# A nanobody against a Pseudomonadota response regulatory domain

Target, a response regulatory domain-containing protein from Pseudomonadota: MRILLVDDDPFMLSMLADMLEDLGQLNVRSESDARQALLVLPQYRPDLLVCDLSMPEMDGIEFLRKAADSHFGGTVALLSGMDAGIRQAAETLARAHGLTLLGTIAKPATPAALAELLTQAAARRAG

Starting nanobody: DVQLVESGGGLVQPGGSLRLSCAASESLSSLTLVAWYRQGPGEQRELVAVIFSSGIPYYADSVKGRFTISRDNAKNMVYLLMSNLRPEDTAVYYCNRNYNGPWGQGTQVTVSS

Backbone model:
Amino acid sequence: MRILLVDDDPFMLSMLADMLEDLGQLNVRSESDARQALLVLPQYRPDLLVCDLSMPEMDGIEFLRKAADSHFGGTVALLSGMDAGIRQAAETLARAHGLTLLGTIAKPATPAALAELLTQAAARRAG
Amino acid sequence: DVQLVESGGGLVQPGGSLRLSCAASESLSSLTLVAWYRQGPGEQRELVAVIFSSGIPYYADSVKGRFTISRDNAKNMVYLLMSNLRPEDTAVYYCNRNYNGPWGQGTQVTVSS
């Protein structure tokens, strides 16, 4: 499974990558710039895209819209420190763009939340 | 550290319109989003509308088609234009960046004949 992490906070990227490695994930790529991450998508072709909602220059909703416009075919999760109502709004908007959204992970992310996300992503790859 | 202050509420008749304002104390462009919430008598606060930094809006089903959220980064303002108001829109309206953040005093909207 190839995983792409997109978050402007390098500390968050390092923590997420470490947690995923501890969960047995060997193919994890991190991008701190949303525009650069858009260029990486067609080359890396991730099976799972984990994207922060709060990013400078391009929020996570706009990023996901552009990913959908580029025919991204993997599964997606949003990472957000926002309240449940805002997370639900973001999920609604992401699904309206035609992406396969698995859900939103509340910050701070936990190993348990990532493990559940990986299970859902694996099920979608198999099916 | 960004403070958000609500204004523009009032008493209106059913079918009327109001524009609420949310003034930011610092640059609005540094916020991922601004949201309007409302709390009716005896009710929990609920999300009404969101505007993301990209300008992409979201509306709760109860207000979709009647309310319009917009932002003016130059003035550090977010607006909620409410049209075709109904008695059930009566509430204190708040703007915030997050449900769990500090709340301002809000602005009262009363829709009554």

The site combined target loops around S54, D59 and D83 with helices bearing I61, I86, A89, T92 and L93. The nanobody met it with all three CDRs and framework residues Y37 and L47. Numbering is sequential along each chain, without an antibody scheme. All structures and binding effects here came from computation rather than measurement. Each step applied swaps to the incumbent, the best binder so far, and was compared with it.

## The helical face and neighboring loops

Step 1, Y58→W, raised predicted affinity and became the incumbent. Like the tyrosine, this CDR2 tryptophan lay against target A89, T92 and L93, where its broader ring probably covered the helix better. Binder S53 also gained a backbone hydrogen bond to target D59.

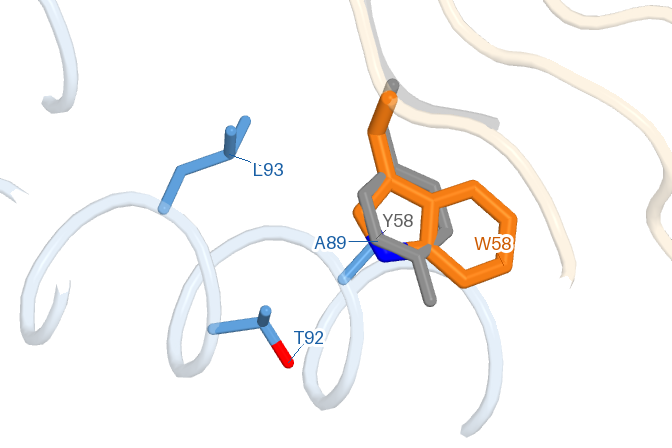
Y58→W beside target A89, T92 and L93, with the old side chain gray, the new one orange and target residues blue. Each close-up shows one of several predicted models, with close polar atoms joined by dashes; the description keeps to bonds found in a majority of the models.

With T32→P/Y99→S in step 2, predicted affinity fell. Proline in CDR1 still touched target S54, while serine in CDR3 traded a backbone hydrogen bond to target D83 for a side-chain one. Proline may have constrained its loop, but neither swap was isolated.

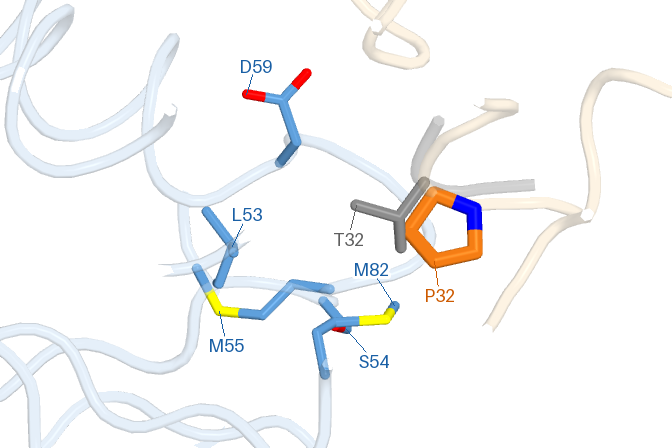
T32→P with target L53, S54, M55, D59 and M82.

Step 3, I56→E, left predicted affinity about the same. This CDR2 residue kept its contact with target L93, left I61 and formed a hydrogen bond to H97, while binder S54 lost its side-chain bond to target D59. The gains and losses may have cancelled, and the swap was not kept.

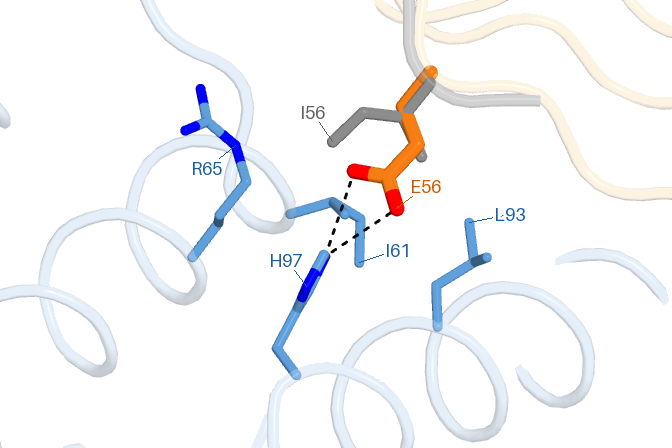
I56→E with target I61, R65, L93 and H97.

S54→L, step 4, was computed to be unfavorable. The CDR2 serine had bonded to target D59 through both backbone and side chain, whereas leucine only rested against E62. Binder I56 also lost touch with target I61. A hydrophobic group probably suited this acidic patch poorly.

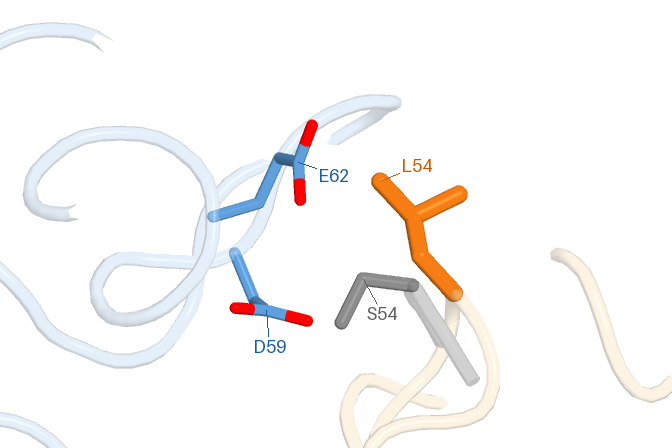
S54→L beside target D59 and E62.

In step 5, I56→E/N98→D came out ahead in the prediction and became the incumbent. E56 repeated the contact changes of step 3. In CDR3, N98 had only grazed target D83 and I86, while D98 lay against M82 and bonded to the D83 backbone, despite the nearby like charge. Since I56→E alone had been neutral, the gain probably required D98, possibly in concert with E56.

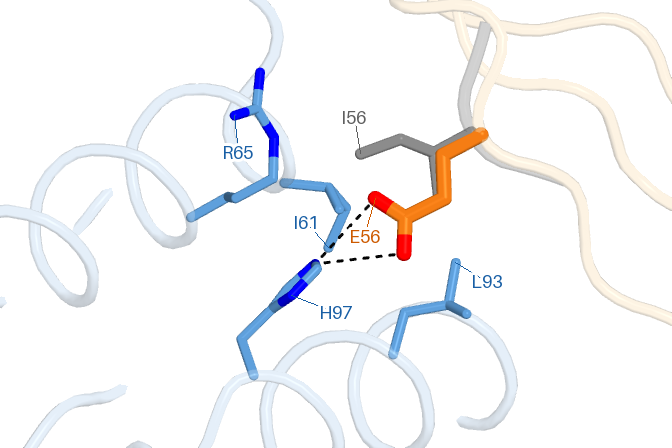
I56→E among target I61, R65, L93 and H97.

## CDR3 and the periphery

Y99→T made little predicted difference in step 6 and was set aside. Tyrosine had contacted target D83 and bonded to it through the backbone. Threonine made no lasting contact, and binder D98 lost its bond to the D83 backbone too, so these interactions appeared dispensable.

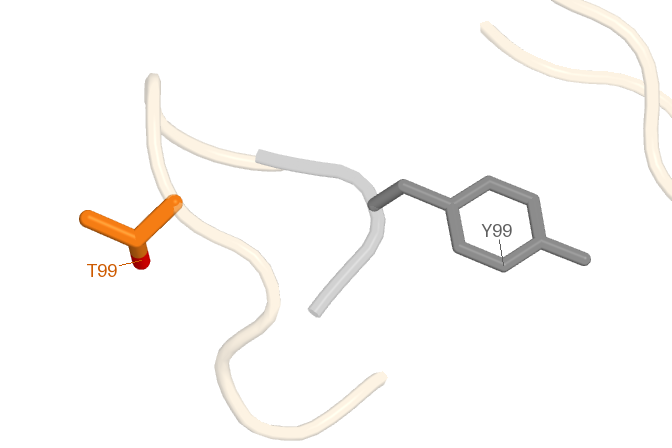
Y99→T, with the old binder laid onto the new pose and no target residue close enough to draw.

Predicted affinity also held level for L28→I in step 7, leaving the incumbent in place. Neither side chain at this CDR1 position touched the target consistently, which likely explained the indifference.

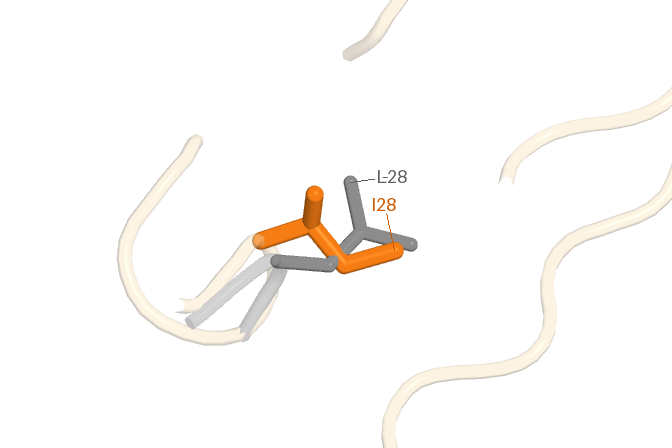
L28→I, with no target residue close enough to draw.

## CDR2 and CDR1 across the site

Step 8 restored two starting residues with E56→I/W58→Y, and predicted affinity was lower. Isoleucine regained target I61 but gave up the H97 bond, and binder S54 recovered its side-chain bond to target D59. Tyrosine touched the same helix residues as tryptophan. The loss fitted step 1's preference for the larger ring, though position 56 could have contributed.

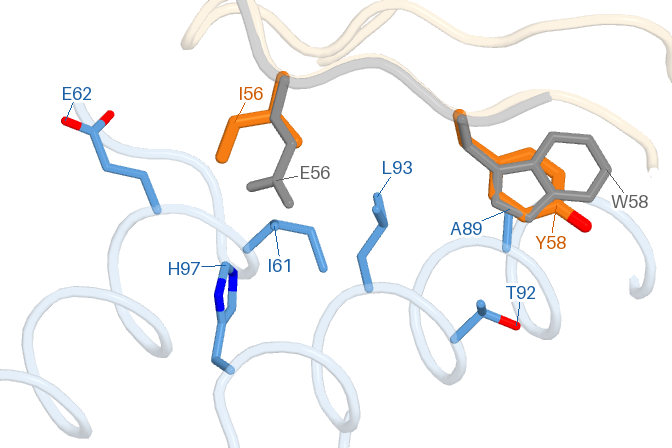
E56→I/W58→Y with target I61, E62, A89, T92, L93 and H97.

S54→Q/N100→D, step 9, was computed to be roughly neutral and was not adopted. Glutamine preserved the backbone bond to target D59 and the E62 contact, and added a bond to the E57 backbone. In CDR3, N100 had merely brushed target D83, and aspartate made no stable contact. Set beside the leucine result, this suggested that position 54 had room for a longer side chain if it was polar.

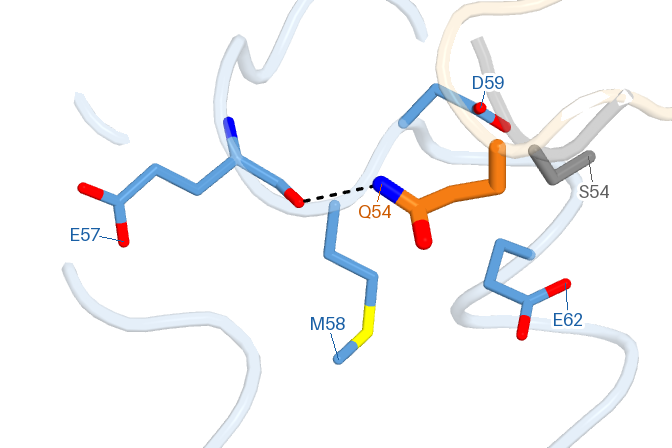
S54→Q with target E57, M58, D59 and E62.

Predicted affinity fell sharply with T32→S/L33→A in step 10. Binder residue 32 kept target S54 but lost M82, and residue 33 kept M82 but lost I86. Binder V50 and F52 picked up I86, while F52 left target D59 and binder D98 lost its bond to the D83 backbone. Trimming both CDR1 side chains probably left the hydrophobic M82/I86 patch underfilled.

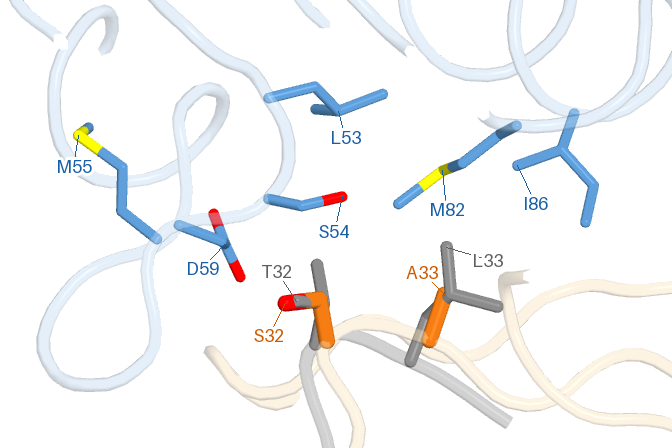
T32→S/L33→A with target L53, S54, M55, D59, M82 and I86.

For F52→M/Y99→T in step 11, predicted affinity rose, and both swaps entered the incumbent. In CDR2, methionine retained phenylalanine's contacts with target D59, I61 and L93 but not L53 or A90, and binder T32 now reached target L53. T99 and D98 shed their D83 interactions as in step 6. Because Y99→T alone had been neutral, M52 was the likely source of the gain, perhaps because a flexible chain fitted better than a rigid ring.

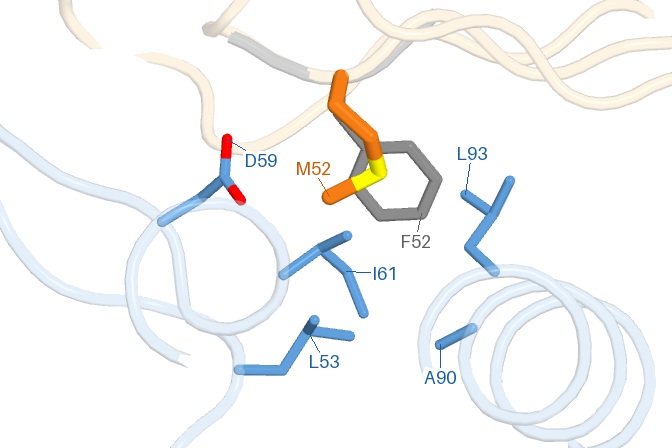
F52→M among target L53, D59, I61, A90 and L93.

## The acidic loops and the hydrophobic center

Step 12, S53→Y/D98→Y, came out far behind in the prediction. Y53 gave up serine's hydrogen bond to target D59 and found no lasting replacement. Y98 kept target M82 and reached target S54, while binder T32 shifted from target L53 and M82 to D59. The lost bond or crowding by either ring could have been responsible.

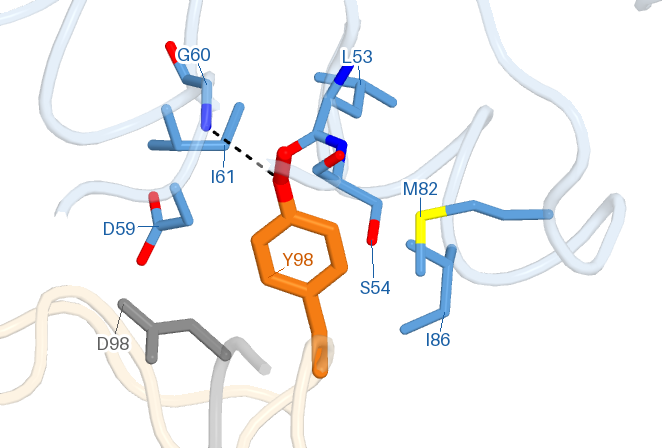
D98→Y, with the old binder laid onto the new pose, near target L53, S54, D59, I61, M82 and I86.

L33→Y/W58→T was computed to be strongly unfavorable in step 13. Leucine had covered target M82 and I86, and tryptophan A89, T92 and L93. The variant could not be placed reliably on the target, so its contacts were unknown. Enlarging one hydrophobic anchor while shrinking another may have spoiled the fit.

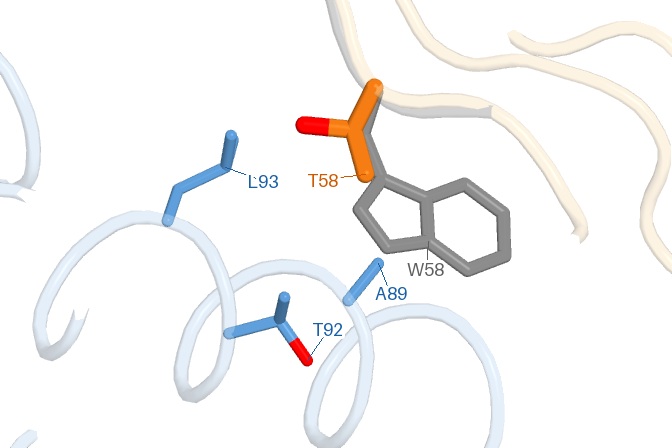
W58→T, with the variant laid onto the earlier design's pose, beside target A89, T92 and L93.

After the reversions E56→I/D98→N in step 14, predicted affinity was much lower. Isoleucine exchanged the target H97 bond for contact with I61, asparagine lost M82, and binder S54 again bonded to target D59 through its side chain. This supported the value of the acidic pair from step 5, although the contacts alone did not explain so large a drop.

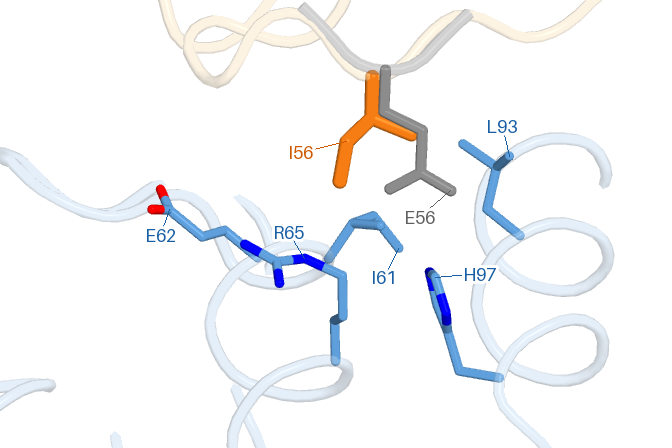
E56→I with target I61, E62, R65, L93 and H97.

A35→I/S53→K, step 15, also brought a large fall in predicted affinity. Lysine replaced serine's side-chain bond to target D59 with a backbone bond and bonded to the M55 and P56 backbones. At the end of CDR1, I35 pressed against target I86, which alanine had only grazed, but binder L33 and L47 both lost that residue. The added bulk may have displaced better contacts, though the lysine could equally have been at fault.

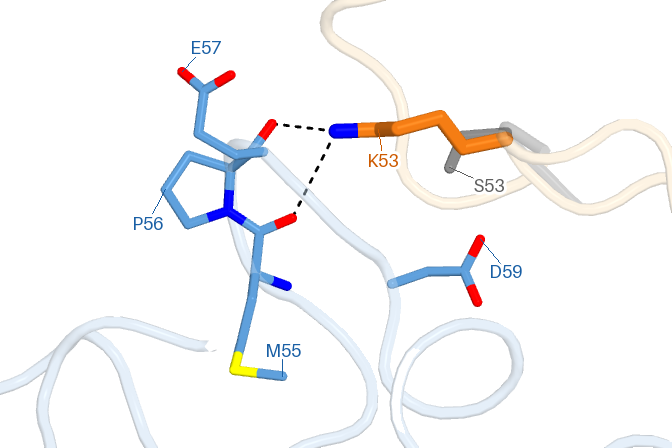
S53→K with target M55, P56, E57 and D59.

In step 16, M52→R/E56→Y finished well behind in the prediction. No trustworthy pose emerged to compare with methionine's contacts at target D59, I61 and L93 or glutamate's at L93 and H97. A charge beside hydrophobic I61 and L93 was a plausible cost, but could not be separated from the tyrosine's effect.

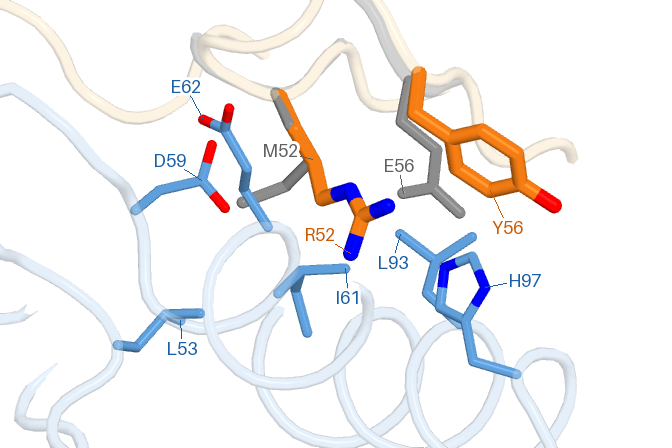
M52→R/E56→Y, with the variant laid onto the earlier design's pose, near target L53, D59, I61, E62, L93 and H97.

## The whole interface

The best design was the step 11 incumbent, carrying F52→M/I56→E/Y58→W/N98→D/Y99→T. Its interface was modelled with confidence, and its predicted affinity was far higher than the starting nanobody's.

Final nanobody: DVQLVESGGGLVQPGGSLRLSCAASESLSSLTLVAWYRQGPGEQRELVAVIMSSGEPWYADSVKGRFTISRDNAKNMVYLLMSNLRPEDTAVYYCNRDTNGPWGQGTQVTVSS

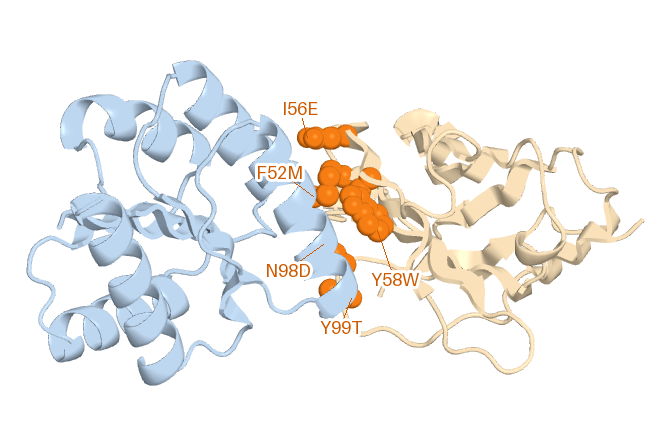
The final complex, with the target pale blue, the binder pale orange and side chains that differ from the start as orange spheres.

The predictions favored a closely fitted hydrophobic center: binder W58 over target A89, T92 and L93, flexible M52 against I61 and L93, and binder T32 and L33 at M82, with L33 and L47 covering I86. Around it they favored polar residues, with small S53 and a polar residue 54 at target D59, and the acidic pair of E56 toward H97 and D98 beside M82. Binder Y37 bonded to target D83 in the first and final models but was never varied. Positions 28, 99 and 100 appeared tolerant of the swaps tried.

The predictions disfavored leucine at binder position 54 and, on the evidence of paired swaps only, proline at 32, trimming 32 and 33, bulkier residues at 33, 35, 53 or 98, a small residue at 58, and arginine at 52 with tyrosine at 56.